Side-chain changes in a nanobody against an aldehyde ferredoxin oxidoreductase C-terminal domain-containing protein

The target was a bacterial aldehyde ferredoxin oxidoreductase C-terminal domain-containing protein.

Target sequence: MKHELWTEGEKSQTFCLSGPRGDSARGLLGPGAKLAWTCEASSYFEAMTKYYEYMGWGEYKSGFPEQDKKTYKELGWE

Starting nanobody (VHH), numbered sequentially along the chain: EVQLVESGGRLVRTGGSLRLSCAASGSLSDFSEMGWFRQAPGKEREVVALIRLVIGIAWHADFVKGRFTISRDNAKNTVYLQMNSLKPEDTAVYYCAAQRLRSNADYWGQGTQVTVSS

A model of the two together, with the target as the first chain:
Amino acid sequence: MKHELWTEGEKSQTFCLSGPRGDSARGLLGPGAKLAWTCEASSYFEAMTKYYEYMGWGEYKSGFPEQDKKTYKELGWE
Amino acid sequence: EVQLVESGGRLVRTGGSLRLSCAASGSLSDFSEMGWFRQAPGKEREVVALIRLVIGIAWHADFVKGRFTISRDNAKNTVYLQMNSLKPEDTAVYYCAAQRLRSNADYWGQGTQVTVSS
């Protein structure tokens, strides 16, 4: 599934899914928000790993790795 | 420092409904995940439901699927657990927990007691 990173200035980031599942998060964006980056990922764990790498935050360490590694296909989302 | 404050736990009859709330002291955008856990006396703490706050994906444990629903209100910095069709087996202390984005630090609320009577 496609993911979007939105930025508002230097200190605000919103990472969300493309399409309807990301609408709640995008609905809180201000008029100055810009789409900075996109990535494809098959699970939350993969998406967060790519996001952390893009941001330079090091390795994503999930608190719930069993659940986070379930694919979007396994969840019935694609 | 992050504070999580649970509310809404009380005594209800079998078949009843409750809504638990977890208010965060800061923005929900500061967390990668939030969730609800429960612990009954003499049992291990178990995960009930999770919401992946960055992408808005909810997950529910099989033993509550179709009965419990996790949700959030980003404007109120609050996560909810709607509990329907309650059973005596659902009797437990329910805890809100959050994992902070970037640092991966875990935070826990104080817990709220849910008691389901026959």

All structures and effects on binding were predicted by computer, and none was measured.

1. The first mutant carried L101V in CDR3 and was expected to be a weaker binder than the starting nanobody, which served as the template (the best design so far). Leucine had rested against the target's aromatic residues Y51, Y52 and W57. Valine is shorter and branches closer to the backbone, so it may have been unable to reach these rings. The mutant could not be placed reliably on the target, which left that explanation uncertain. Leucine was retained.

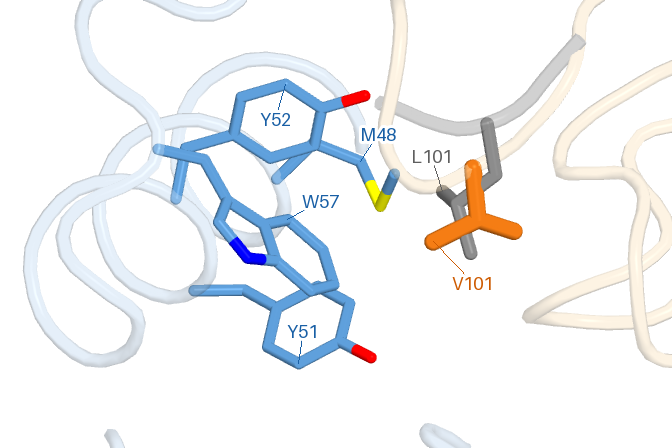
L101V beside target M48, Y51, Y52 and W57, with the old side chain in gray, the new one in orange and target residues in blue. Only one of the repeated predictions is pictured each time, with dashes for its possible hydrogen bonds; only those that persist from model to model count as bonds in the text.

2. R102K, at the next CDR3 position, was predicted to leave binding about the same. Arginine had lain against target W57 while its backbone formed a hydrogen bond to target Y52, and lysine did likewise. A backbone bond needs no particular side chain, and either residue offers a long aliphatic stem to an aromatic ring, which probably explained the tolerance. Elsewhere, binder I57 lost contact with target L17. The template kept arginine.

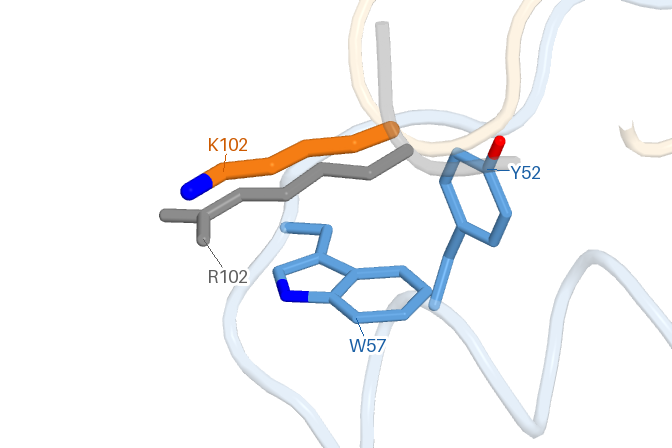
R102K with target Y52 and W57.

3. The CDR3 mutation D106L was expected to enhance affinity. Aspartate had made no consistent contact with the target, whereas leucine reached target F64, a loop residue already touched by binder E33, F37 and L50. The gain plausibly came from covering more of that ring with a nonpolar side chain, which is far easier to withdraw from water than a carboxylate. The contact between binder I57 and target L17 was lost here too. This mutant became the template.

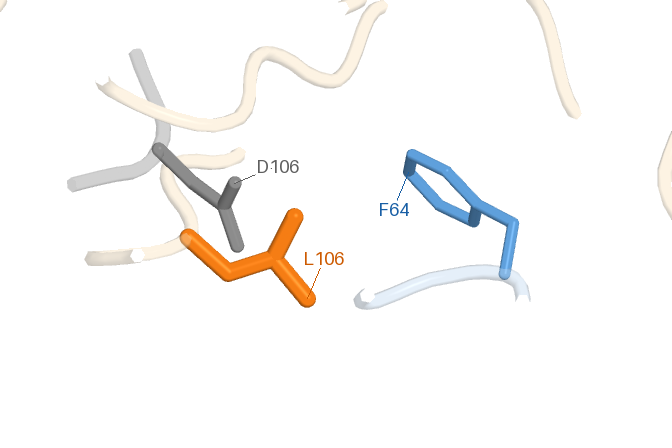
D106L with target F64.

4. N104G, also in CDR3, was predicted to impair binding. Asparagine had formed hydrogen bonds to target Y52 and the backbone of target E59, and had leaned on target K61. Glycine, having no side chain, maintained none of these contacts. Their loss was the likeliest cause, although glycine may also have made the loop more flexible and so more costly to hold in place. The mutation was dropped.

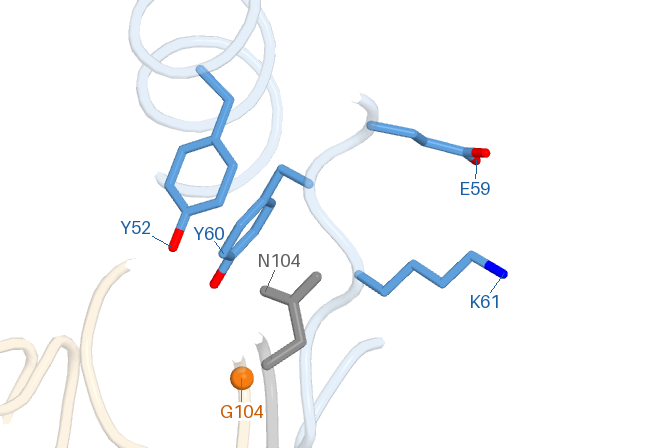
N104G with target Y52, E59, Y60 and K61.

5. In CDR2, R52L was predicted to improve binding. Arginine had touched target Y44, donated a hydrogen bond to the backbone of target Q67 and formed a salt bridge with target D68. Leucine gave up the polar interactions and simply sat against Y44 and D68. Target Y44 also gained a contact with binder E33 and a hydrogen bond to the backbone of binder V54. A salt bridge does not always repay the cost of stripping water from its charges, and a closer fit around Y44 may have been worth more. R52L joined D106L in the template.

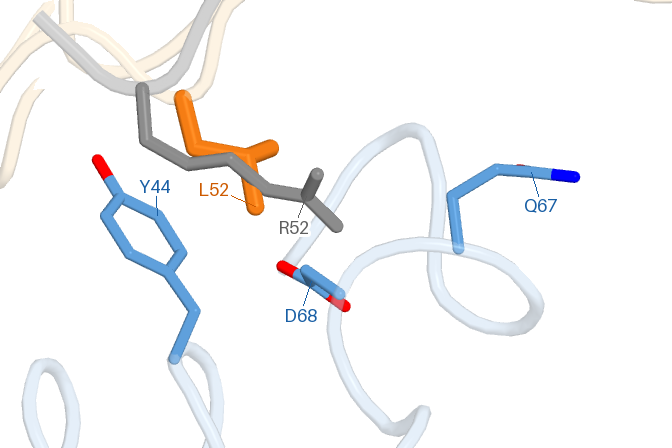
R52L with target Y44, Q67 and D68.

6. With L101F in CDR3, the nanobody was expected to be a much weaker binder. In the template, leucine touched target Y52 and W57; phenylalanine touched these and target M48 and Y51 as well. Binder I57 regained target L17 and binder W108 met target F64, while binder E33 lost target Y44. The broader contact did not explain so large a setback. Possibly the rigid ring could be accommodated only with strain, since touching a residue is not the same as fitting it. Leucine stayed.

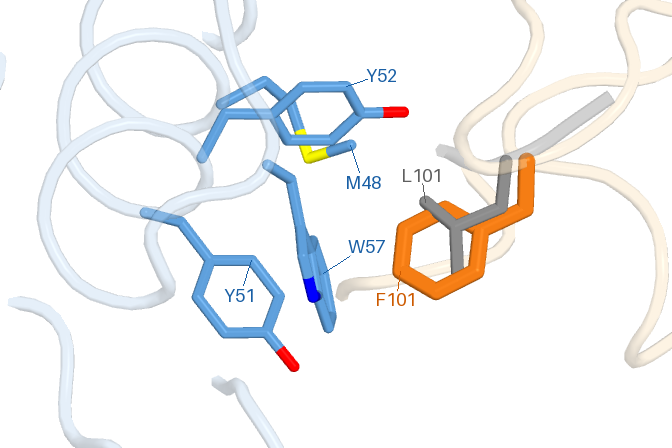
L101F with target M48, Y51, Y52 and W57.

7. N104G was made again, now on the template containing R52L, and was again expected to hurt. As before, glycine removed the hydrogen bonds to target Y52 and the target E59 backbone, along with the contact to target K61. The same result in both backgrounds suggested that this CDR3 asparagine mattered whether binder position 52 held arginine or leucine. The template was unchanged.

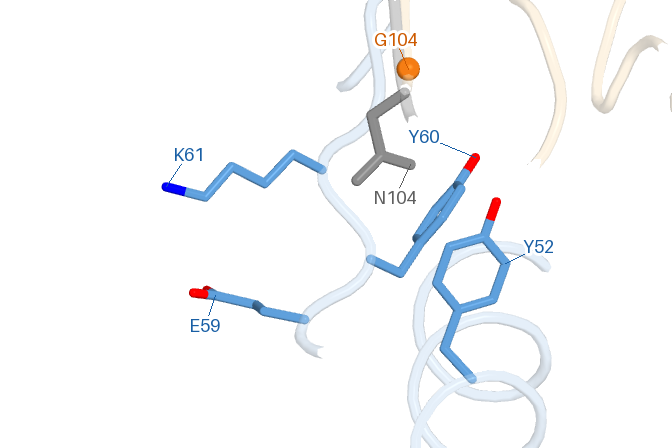
N104G shown with target residues Y52, E59, Y60 and K61.

8. L106I in CDR3 was expected to have little effect on affinity. Leucine had sat against target F64, whereas its isomer only grazed target G63 and F64. Since the looser contact carried no clear penalty, the earlier benefit at this position may have owed as much to replacing aspartate with something nonpolar as to the exact fit of leucine. The template kept L106.

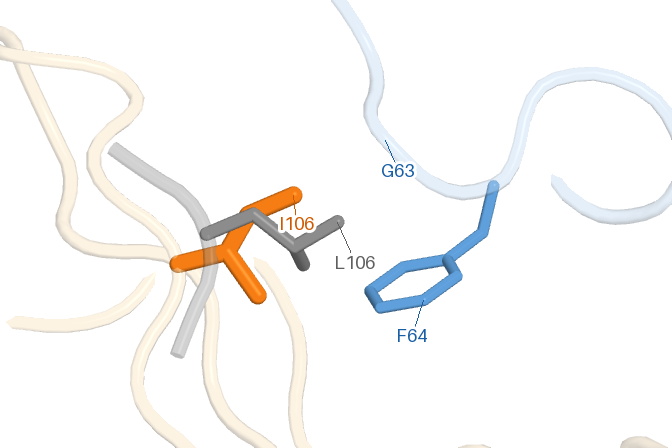
L106I with target G63 and F64.

9. The CDR3 mutation L101Y was predicted to impair binding severely. Tyrosine kept the contact with target W57 but exchanged target Y52 for M48. Binder I55 gained contact with target W77, and binder N104 with target Y52. Meanwhile, the backbone of binder V54 lost its hydrogen bond to target Y44, and binder W59 parted from target K70. Taken with valine and phenylalanine, this suggested a site sensitive to size and shape, where an aromatic ring cost more than a shortened side chain. Leucine was again retained.

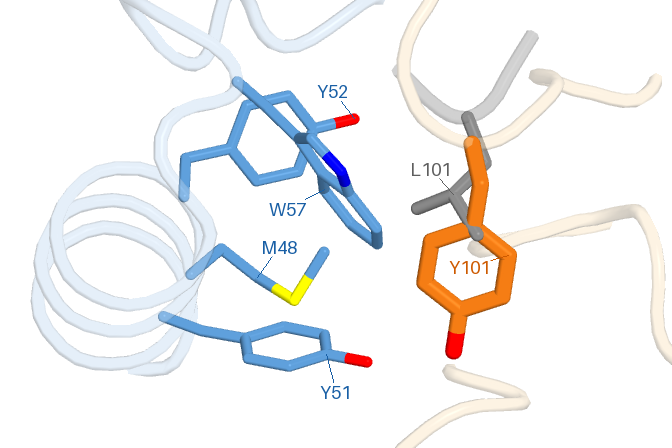
L101Y with target M48, Y51, Y52 and W57.

10. V54T in CDR2 was expected to reduce affinity. Valine had nestled among target F15, Y44 and M48, with a backbone hydrogen bond to Y44. Threonine kept those neighbours, also hydrogen-bonded to Y44 and reached target Y51, but binder E33 lost target Y44 and binder W59 lost target K70. Threonine has nearly the shape of valine, with a hydroxyl in place of a methyl, so the penalty may have come from burying a polar group in a largely hydrophobic patch. The mutant was set aside.

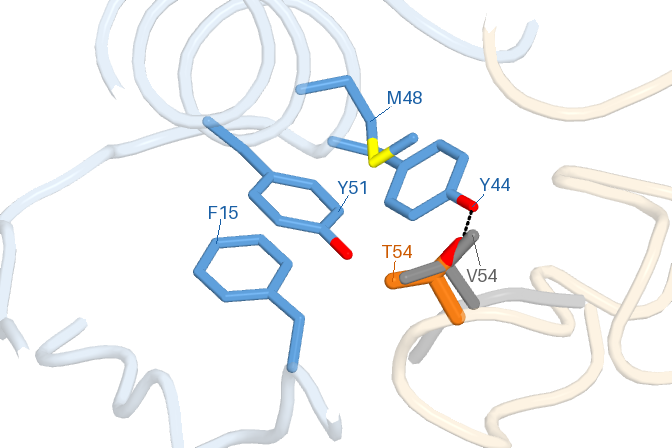
V54T with target F15, Y44, M48 and Y51.

11. A mutant bearing Q99Y in CDR3 was expected to be a weaker binder. Glutamine had hydrogen-bonded to the backbone of target K61 and G63 while touching target S62. Tyrosine lay along the same stretch and kept the bond to K61, but not that to G63. Binder N104 also lost its hydrogen bonds to target Y52 and E59. The ring apparently disturbed a polar network that the slimmer amide suited, and Q99 remained.

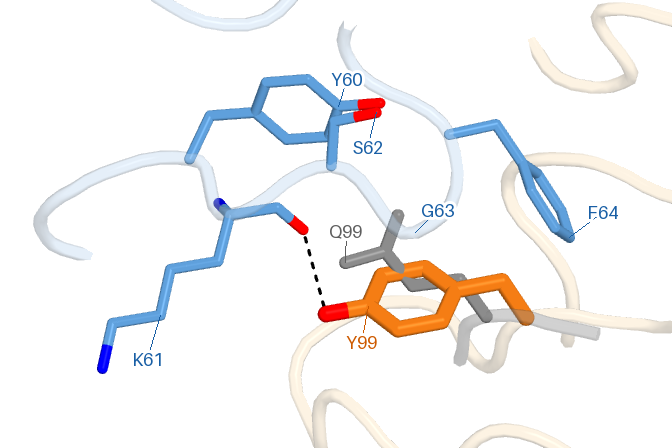
Q99Y with the target stretch from Y60 to F64.

12. L52I in CDR2 was expected to hurt. Isoleucine still touched target Y44 but no longer D68. The hydrogen bond from the binder V54 backbone to target Y44 disappeared, as did the contacts of binder W59 with target K70 and binder L101 with target Y52, although binder N104 gained contact with Y52. Moving the branch nearer the backbone may have shifted how the nanobody sat. The exchange that had been neutral at position 106 was not tolerated here, and leucine stayed.

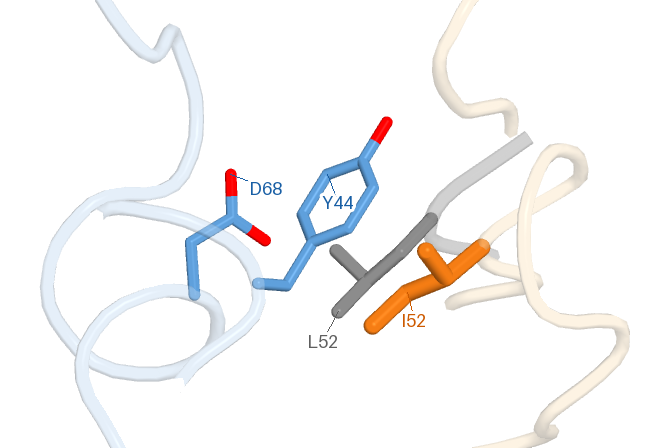
L52I with target Y44 and D68.

13. In CDR1, E33F was expected to reduce affinity. Glutamate had touched target Y44 and F64 and hydrogen-bonded to target Y60, while lying close to the like charge of target D68. Phenylalanine removed that potential repulsion but kept only the F64 contact. The hydrogen bond and the contact with Y44 seemed to outweigh the drawback of a nearby negative charge, and the template kept glutamate.

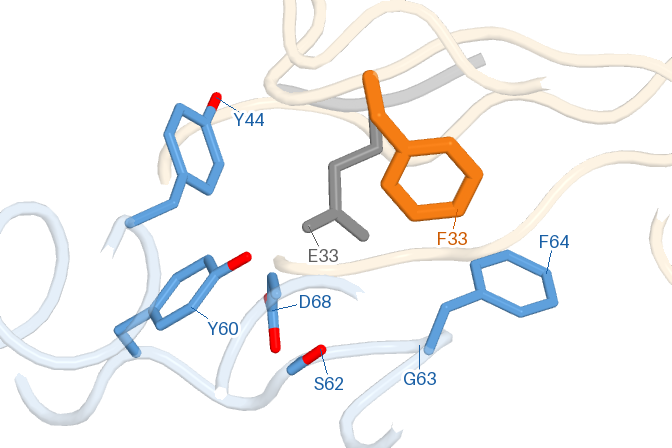
E33F with target Y44, Y60, F64 and D68.

14. Q99W in CDR3 was predicted to impair binding. Tryptophan rested on target G63 and F64 without any of glutamine's hydrogen bonds to the target backbone. Binder E33 traded its contacts with target Y44 and F64 for hydrogen bonds to target S62 and the G63 backbone, and binder V47 met F64. These gains apparently did not compensate. As with tyrosine, a large ring seemed a poor substitute for an amide that can both donate and accept hydrogen bonds. The mutation was discarded.

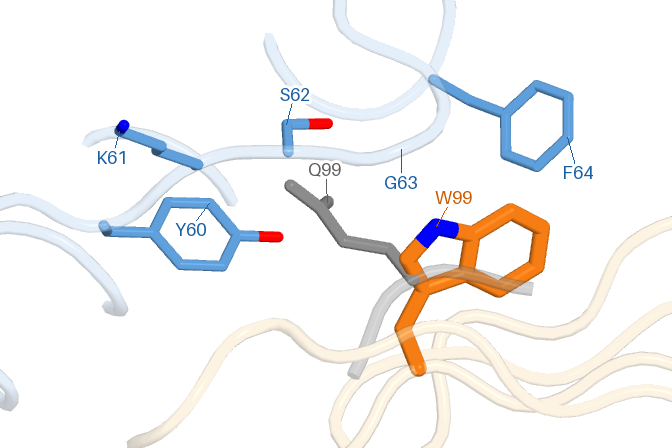
Q99W with the target stretch from Y60 to F64.

15. The CDR2 mutation I57E was expected to give a stronger binder. Isoleucine had touched target Y72 and W77. Glutamate let go of Y72, stayed against W77 and formed a salt bridge with R21 in a target helix. The new charge pair was the probable source of the gain, with the methylene groups of glutamate perhaps preserving some nonpolar contact. I57E was carried into the template alongside R52L and D106L.

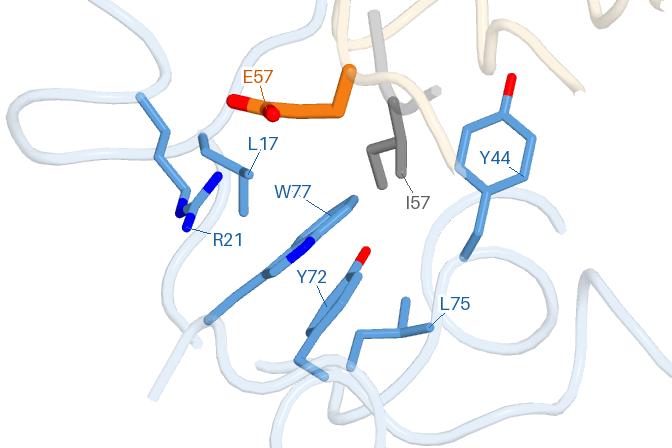
I57E with target L17, R21, Y72 and W77.

16. L53D, also in CDR2, was expected to hurt. Leucine and aspartate alike only brushed target Y44, so the contacts did not account for the result. An effect of the added charge on the loop's conformation was possible, but this was conjecture. Leucine was retained.

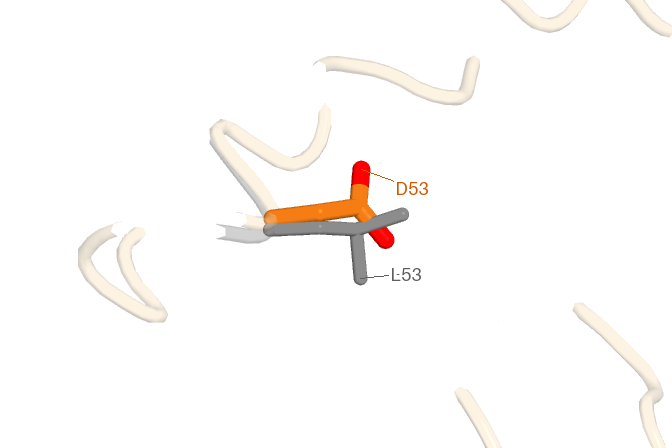
L53D, with no target residue near enough to be drawn.

17. With L52E in CDR2, affinity was expected to fall. Glutamate touched target Y44 as leucine had, but brought a negative charge close to target D68. Binder E33 also lost its contact with Y44 and its hydrogen bond to target Y60. Because E33 already lay near D68, another carboxylate probably crowded like charges together. The mutation was not kept.

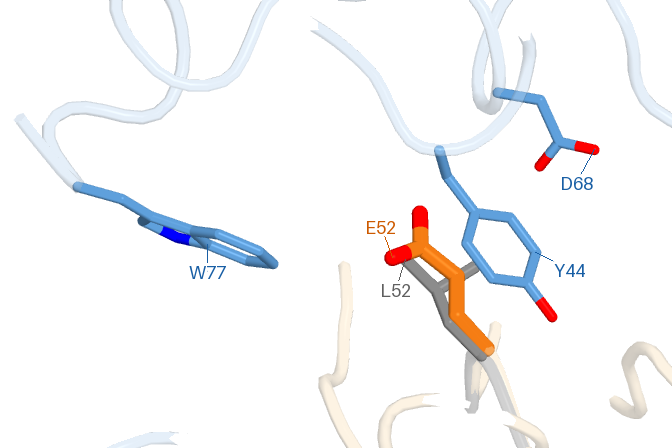
L52E with target Y44, D68 and W77.

The best design overall combined R52L, I57E and D106L. It was expected to be a much stronger binder than the starting nanobody, and its interface was modelled with confidence.

Final sequence: EVQLVESGGRLVRTGGSLRLSCAASGSLSDFSEMGWFRQAPGKEREVVALILLVIGEAWHADFVKGRFTISRDNAKNTVYLQMNSLKPEDTAVYYCAAQRLRSNALYWGQGTQVTVSS

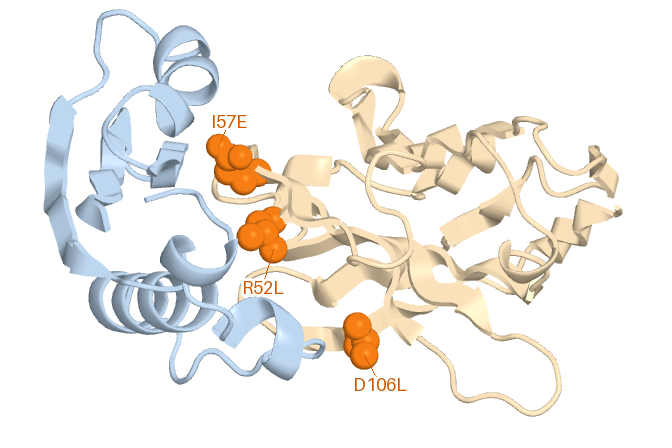
The final complex, with the target in pale blue, the nanobody in pale orange and the side chains that differ from the start as orange spheres.

The predictions favored a binder that met the target's aromatic residues with aliphatic side chains of suitable shape. In CDR2, this meant L52 against target Y44 and V54 among target F15, Y44, M48 and Y51. In CDR3, it meant L101 against target Y52 and W57, and leucine or isoleucine at 106 near target F64. Binder F37, L50 and A97 also surrounded F64, while binder I55 covered target L17, Y44 and W77 and binder W59 covered target Q67, K70 and L75, though these positions were never varied.

Polar side chains were favored where they had well-placed partners: binder E33 with target Y60, binder E57 with target R21, binder Q99 with the backbone of target K61 and G63, and binder N104 with target Y52 and the E59 backbone. Binder position 102 accepted arginine or lysine.

The predictions disfavored aromatic rings at binder positions 33 and 99 and above all at 101, as well as valine at 101, isoleucine at 52, threonine at 54, glycine at 104 and acidic residues at 52 or 53. They also preferred leucine to a salt-bridging arginine at 52, so a charge pair had to be weighed against what another side chain could offer at the same site.